# Editing a minibinder against UPF0235 protein UR26_C0008G0009

The target is the bacterial UPF0235 protein UR26_C0008G0009.

Target sequence: MAVIFEVKVVPSSGCNKWVMDKSGKLKCYLKSAPERGLANYELISLIAKALKLTKMDVEIVSGQTSRNKKVKVLADIKLSDILEKLGVKDIDLGRQGNILG

Starting binder: MTEKEFKQKLIYENVEEVEKVAPDSGKIIKEVKEEALNQVELPKGVEYVMLLILRRLVKKGILTKEQGVYFMGLAKASVDANEERIEKLRNQ

A model of the two together, with the target as the first chain:
């Protein structure tokens, strides 16, 4: 069982955070520089930790050198549950309480 | 021993542990070893290269997932221990 979803990464941030914009695009802010491999490893590590999975269960299947990546999670889990466990926040609404469609 | 030489030795030692369990892994290991030498300067780079090797070996059925997780843990422990050794070399 596996789930694949898209993530836009923002490397060299001062923090780790997950944001969903109003177009439904998932973003991940990473501390690591954009150097080859470092941002990818941090992304995999963050997802694995949040989902209580091993790094073997999380793979970047496209976009290895792009900010726009597809991530595969080898688990029987729905995307909505993944987003909940990642702690995704809504950037475009700024305020909590609005329901995203 | 230079810091570069020490990091290269660490990579080779971790690969040898995998080869003890999966002797038919040699071609995949050789492919990734050359890439790993380009990333020896950063400890997290070594961990990521090991993750890529182990994932490929698990996908091909050469290792079980459990073995891959075990060897990934060994790689991380080796890198963590090596960070202390690198600190000592830098302070000499």

All structures and binding effects here are computed rather than measured, and they may be mistaken.

## Helices 3 and 4 of the binder

Q: The binder's Val58, in helix 3, has no steady target contact. What does Val58→Lys do?

A: It is predicted to be tolerated, but the parent sequence, meaning the best design so far, stays unchanged. The lysine rests against target Met56. Binder Pro43 and Lys44 gain contacts while Glu47 loses its hydrogen bond to target Tyr41, so gains and losses may cancel.

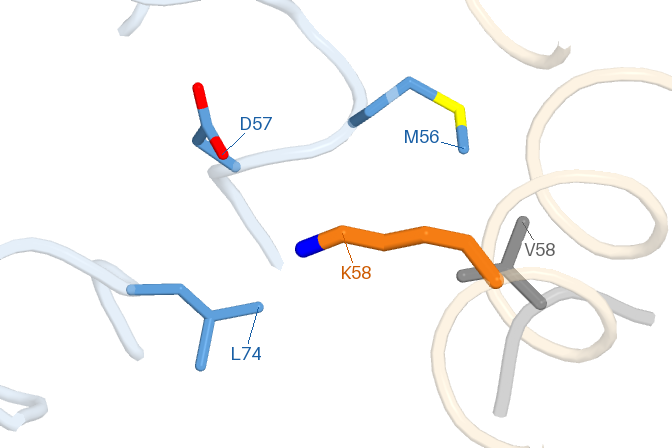
Val58→Lys near target Met56, Asp57 and Leu74, with the old side chain gray, the new one orange and target residues blue. Here and below, any dashes link polar atoms that lie close in one sampled model; only those that persist from model to model count as bonds in the text.

Q: Binder Val69, in helix 4, lies against target Thr54. How does Val69→Phe fare?

A: It is predicted to be severely damaging. No reliable complex emerges, perhaps because the ring needs more room than valine occupies.

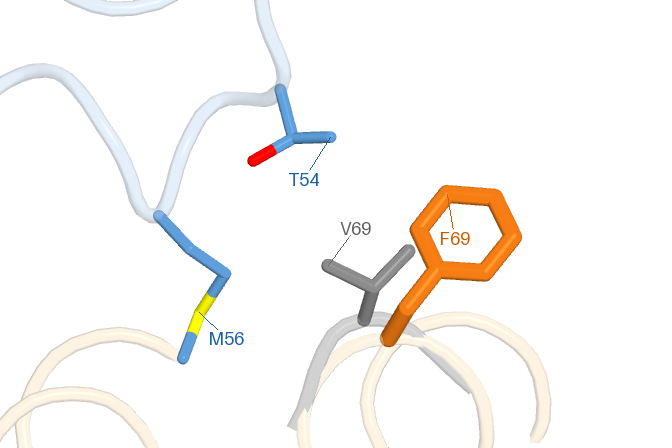
Val69→Phe with target Thr54 and Met56.

Q: What about Val69→Tyr, at the same contact with target Thr54?

A: This candidate is far inferior by the score, with an uncertain binding position. Adding a hydroxyl offers no rescue, suggesting that bulk is the problem for both rings.

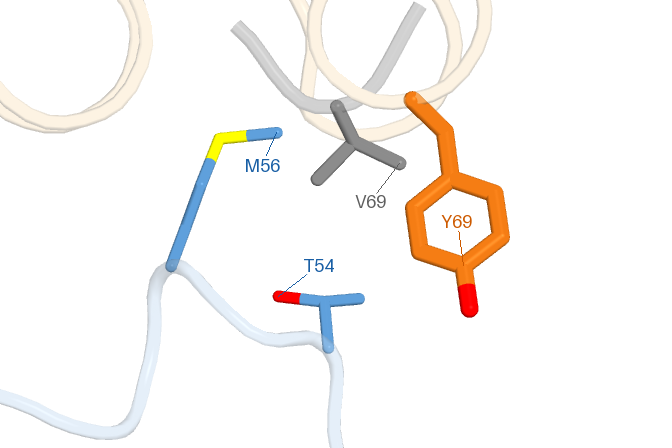
Val69→Tyr with target Thr54 and Met56.

Q: Binder Leu51, in helix 3, nestles among target Tyr41, Ile44, Lys55 and Met56. What follows from Leu51→Gln?

A: The edit is predicted to diminish binding greatly, and the binder cannot be placed confidently. A polar amide probably suits this largely hydrophobic patch poorly.

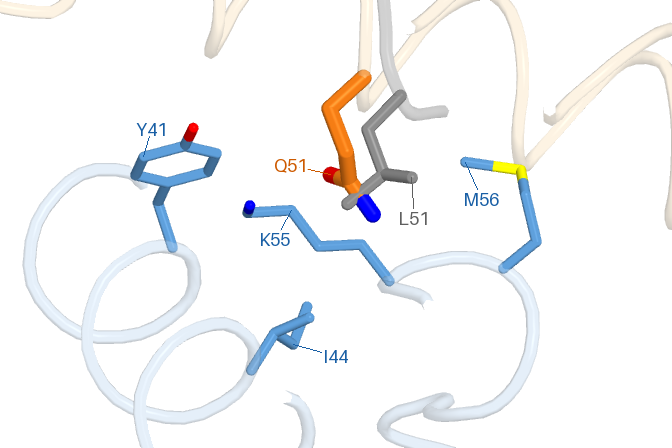
Leu51→Gln with target Tyr41, Ile44, Lys55 and Met56.

Q: Binder Tyr48 touches target Gly37, Asn40 and Tyr41, Leu51 fills the patch just described, Leu54 meets target Met56, and Val69 meets target Thr54. What if Tyr48→Leu, Leu51→His, Leu54→Gln and Val69→Gln come together?

A: The set is predicted to be heavily damaging and yields no dependable complex. Losing an aromatic ring and making three nonpolar contacts polar plausibly erodes the packing, though no single edit can be blamed.

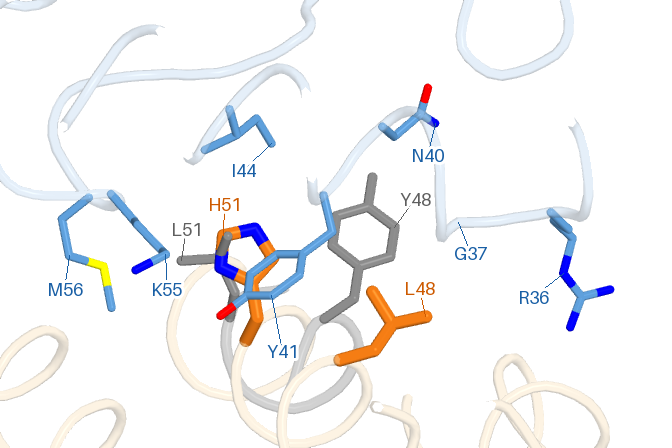
Tyr48→Leu and Leu51→His, overlaid on the parent's pose, with target residues including Asn40, Tyr41 and Met56.

Q: How does Leu51→Lys affect the binder's contact with target Tyr41, Ile44, Lys55 and Met56?

A: By the score it is far inferior, again without a trustworthy placement. Burying a charge is costly, especially beside the target's own Lys55. Every polar replacement here is consistent with a need for a hydrophobic side chain.

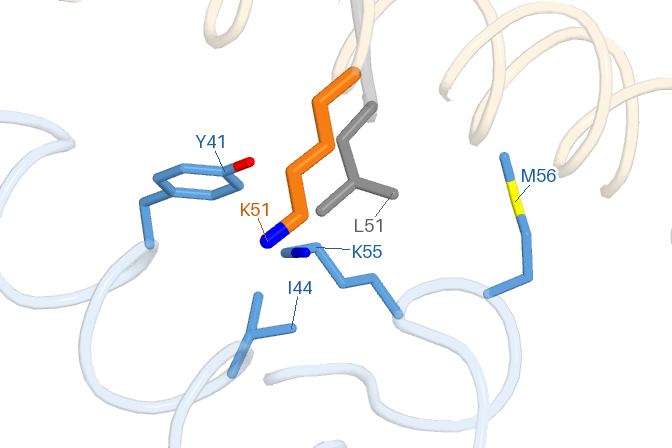
Leu51→Lys, overlaid on the parent's pose, with target Tyr41, Ile44, Lys55 and Met56.

## Helix 2 and the later turns of helix 3

Q: Binder Gln39, in helix 2, makes no lasting target contact. What comes of Gln39→Trp?

A: It is predicted to be tolerated and is not carried forward. Tryptophan reaches target Gln64 and Thr65, and binder Pro43, Lys44 and Arg55 add packing. However, the binder loses Glu47's hydrogen bond to target Tyr41 and Lys59's salt bridge to target Glu59, which may offset the added surface.

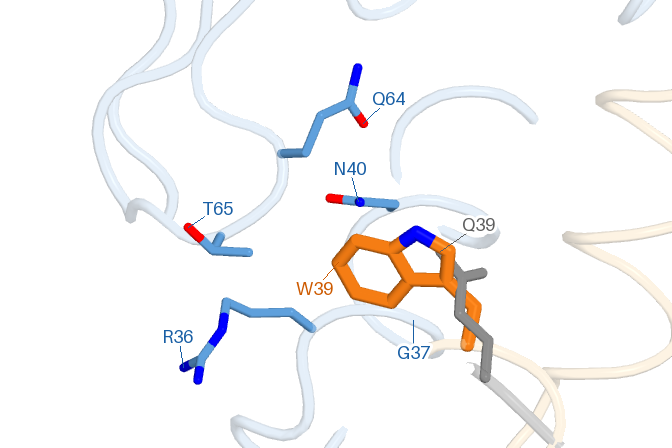
Gln39→Trp near target Asn40, Gln64 and Thr65, with the old binder overlaid on the new pose.

Q: Binder Arg55, in helix 3, hydrogen-bonds to the backbone of target Lys55 and Val58 and leans on target Glu59. What does Arg55→Glu do?

A: It is predicted to diminish binding sharply, leaving the arrangement unresolved. Glutamate cannot donate hydrogen bonds to backbone carbonyls as arginine does, and target Glu59 probably repels it.

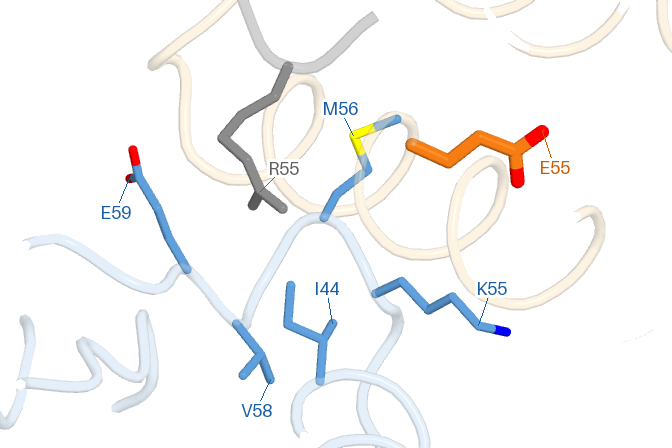
Arg55→Glu, overlaid on the parent's pose, with target Lys55, Val58 and Glu59.

Q: Binder Leu54, in helix 3, sits against target Met56. How does Leu54→Met compare?

A: The two are about level by the score, so leucine stays. Methionine keeps the same contact, presumably because it is similar in size and also nonpolar.

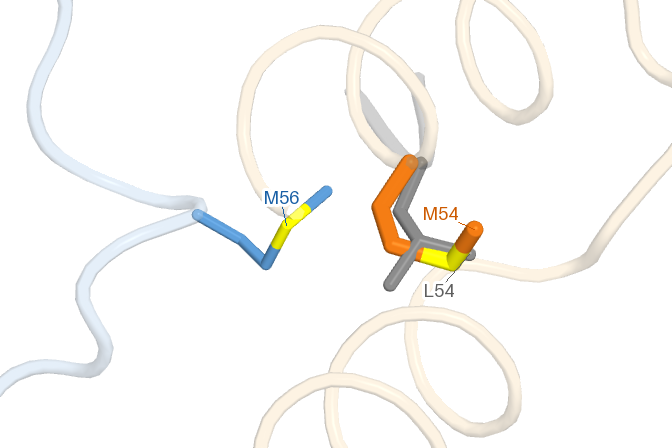
Leu54→Met with target Met56.

Q: Binder Glu35, in helix 2, has no regular partner on the target. What is the effect of Glu35→Leu?

A: It is predicted to be damaging, and the complex becomes uncertain. The contacts do not explain why.

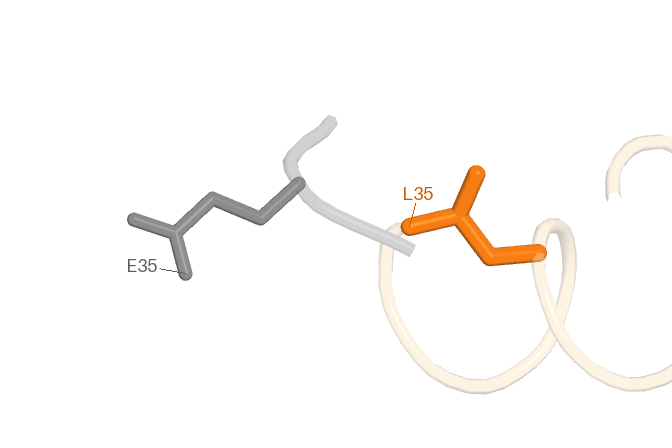
Glu35→Leu, overlaid on the parent's pose, with no target residue close enough to draw.

Q: Neighbouring binder Ala36 also lacks a steady contact. What about Ala36→Glu?

A: This edit is predicted to be advantageous and enters the parent sequence. The glutamate has no steady contact either, but binder Lys44 now meets target Tyr41, and binder Val58 meets target Met56. Any benefit is probably indirect, perhaps a shift in how the helices sit.

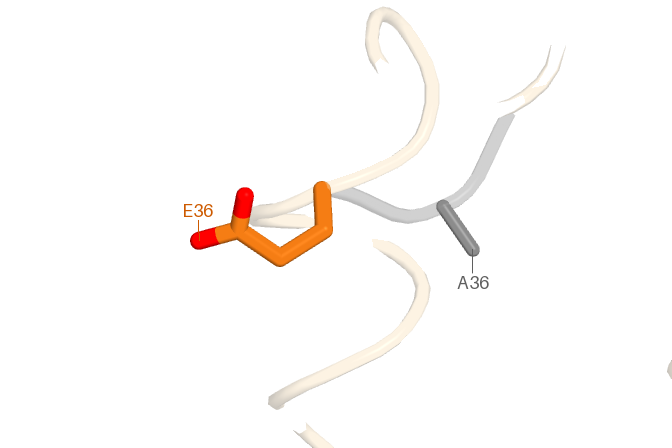
Ala36→Glu, with the old binder overlaid on the new pose and no target residue close enough to draw.

## Around the start of helix 3, and the outlying positions

Q: Binder Leu42, in a loop, touches target Gly37, and Tyr48 covers target Gly37, Asn40 and Tyr41. Binder Val58 meets target Met56, and Lys65, in helix 4, forms a salt bridge with target Asp57. What happens with Leu42→Gln, Tyr48→Trp, Val58→Leu and Lys65→Met?

A: The candidate is far inferior by the score and has no convincing placement. Methionine cannot keep the salt bridge, and tryptophan may crowd the target's helix, but the four effects cannot be separated.

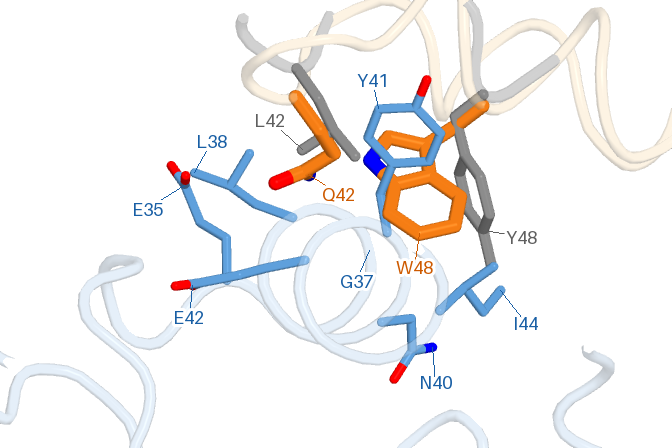
Tyr48→Trp and Leu42→Gln, overlaid on the parent's pose, with target residues including Gly37, Leu38, Asn40 and Tyr41.

Q: Binder Lys7, in helix 1, makes no steady contact with the target. What does Lys7→Leu bring?

A: It is predicted to boost binding and joins Glu36 in the parent sequence. Leucine also stays clear of the target, so the contacts offer no explanation. An effect on the binder's own fold is possible.

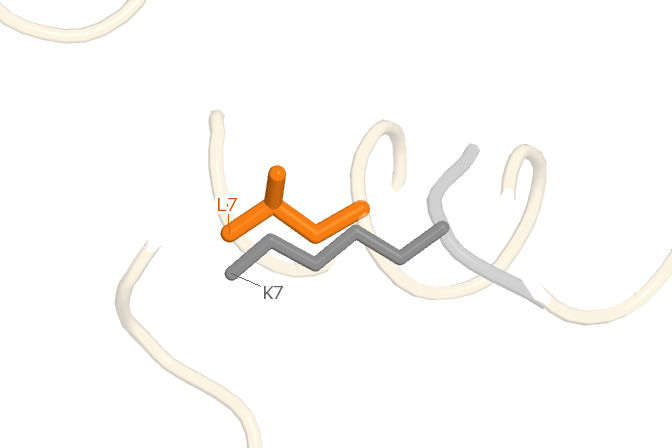
Lys7→Leu, with no target residue close enough to draw.

Q: Binder Gly45, early in helix 3, only grazes target Leu38. How does Gly45→Leu fare?

A: The result is inferior by the score, so glycine stays. The leucine packs against target Leu38 and binder Val69 gains target Met56, but binder Leu42 loses its own contact with target Leu38. In this setting the two binder leucines may compete.

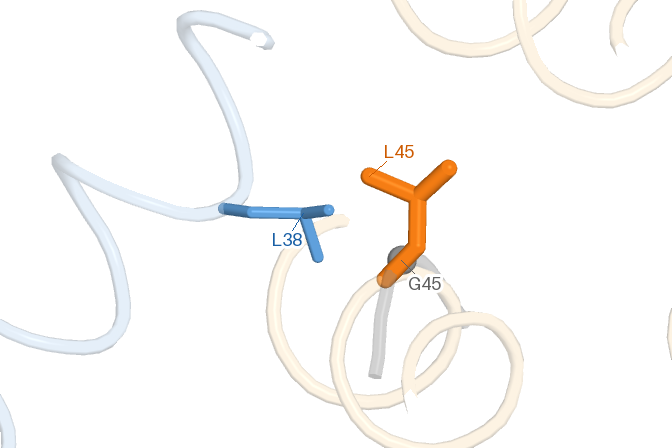
Gly45→Leu with target Leu38.

Q: Binder Tyr48 lies across target Gly37, Asn40 and Tyr41, and in this parent it hydrogen-bonds to that Asn40. What follows from Tyr48→Met?

A: It is predicted to be very damaging. The binder adopts a different position, where methionine has no steady contact. Tyrosine's flat ring and hydroxyl probably help fix the orientation, and methionine supplies neither.

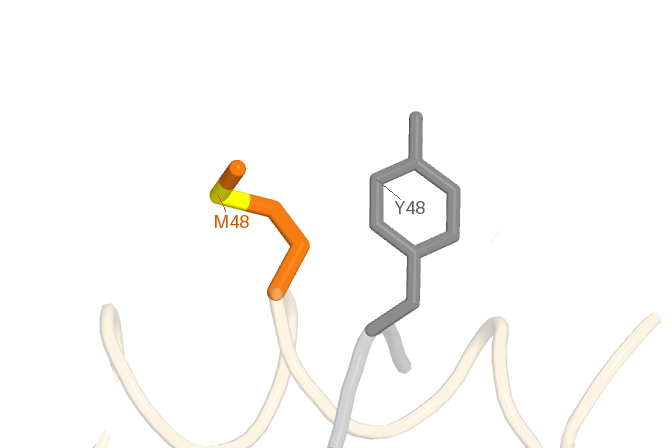
Tyr48→Met, with the old binder overlaid on the new pose and no target residue close enough to draw.

Q: Binder Arg85, in helix 4, has no consistent target contact. What does Arg85→Lys do?

A: It is predicted to be tolerated, and the parent is unchanged. Lysine keeps the charge and likewise stays off the target, so little change is unsurprising.

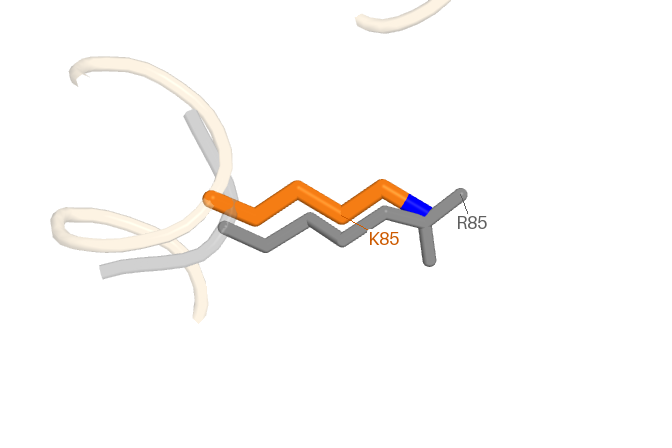
Arg85→Lys, with no target residue close enough to draw.

Q: Binder Lys44, in helix 3, rests on target Tyr41 and Gly45 brushes target Leu38, while Ala75 and Arg85, in helix 4, have no steady contacts. What about Lys44→Glu, Gly45→Leu, Ala75→Val and Arg85→Lys together?

A: This candidate is superior by the score, and all four edits are kept. Binder Leu45 packs against target Gly37 and Leu38, with binder Leu42 also on Leu38. Binder Glu44 only skims target Leu38 and Tyr41, and Val75 and Lys85 stay out of contact. Alone, Gly45→Leu is inferior and Arg85→Lys neutral, so the gain seems to need Lys44→Glu, Ala75→Val or some interplay among the edits.

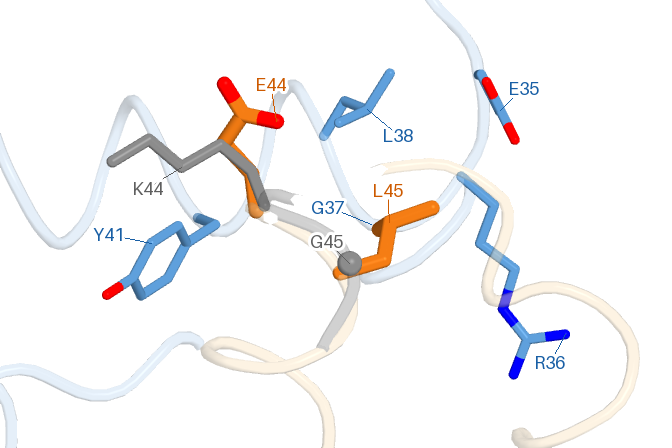
Gly45→Leu and Lys44→Glu with target residues including Gly37, Leu38 and Tyr41.

## The resulting interface

The best design carries Lys7→Leu, Ala36→Glu, Lys44→Glu, Gly45→Leu, Ala75→Val and Arg85→Lys. It is far superior to the start by the score, and its interface is modelled with confidence.

Final binder: MTEKEFLQKLIYENVEEVEKVAPDSGKIIKEVKEEELNQVELPELVEYVMLLILRRLVKKGILTKEQGVYFMGLVKASVDANEEKIEKLRNQ

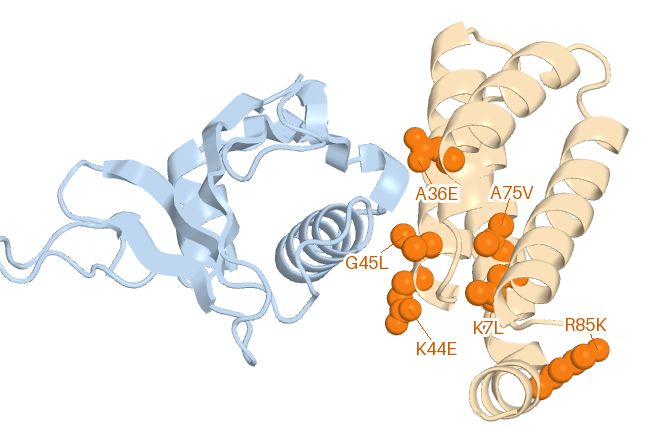
The final complex, with the target pale blue, the binder pale orange and side chains that differ from the start as orange spheres.

The predictions favor a binder whose helix 3 carries most of the interface. They call for hydrophobic Leu51 amid target Tyr41, Ile44, Lys55 and Met56, Tyr48 across target Gly37, Asn40 and Tyr41, and Arg55 bonding to the target backbone beside Glu59.

Around these, the favored binder has Glu47 hydrogen-bonded to target Tyr41, and Lys59 and Lys65 paired with target Glu59 and Asp57, though none of the three is tested alone. Compact binder Val69 suits target Thr54 and Met56. Binder Leu42 and Leu45 cover target Leu38, but Leu45 is favored only with its accompanying edits. Binder positions 54 and 58 allow some variation.

The predictions argue against polar residues at binder position 51, a negative charge at 55, aromatic rings at 69 and methionine at 48. Extra contacts alone do not ensure a predicted gain, and positions away from the target can matter in either direction.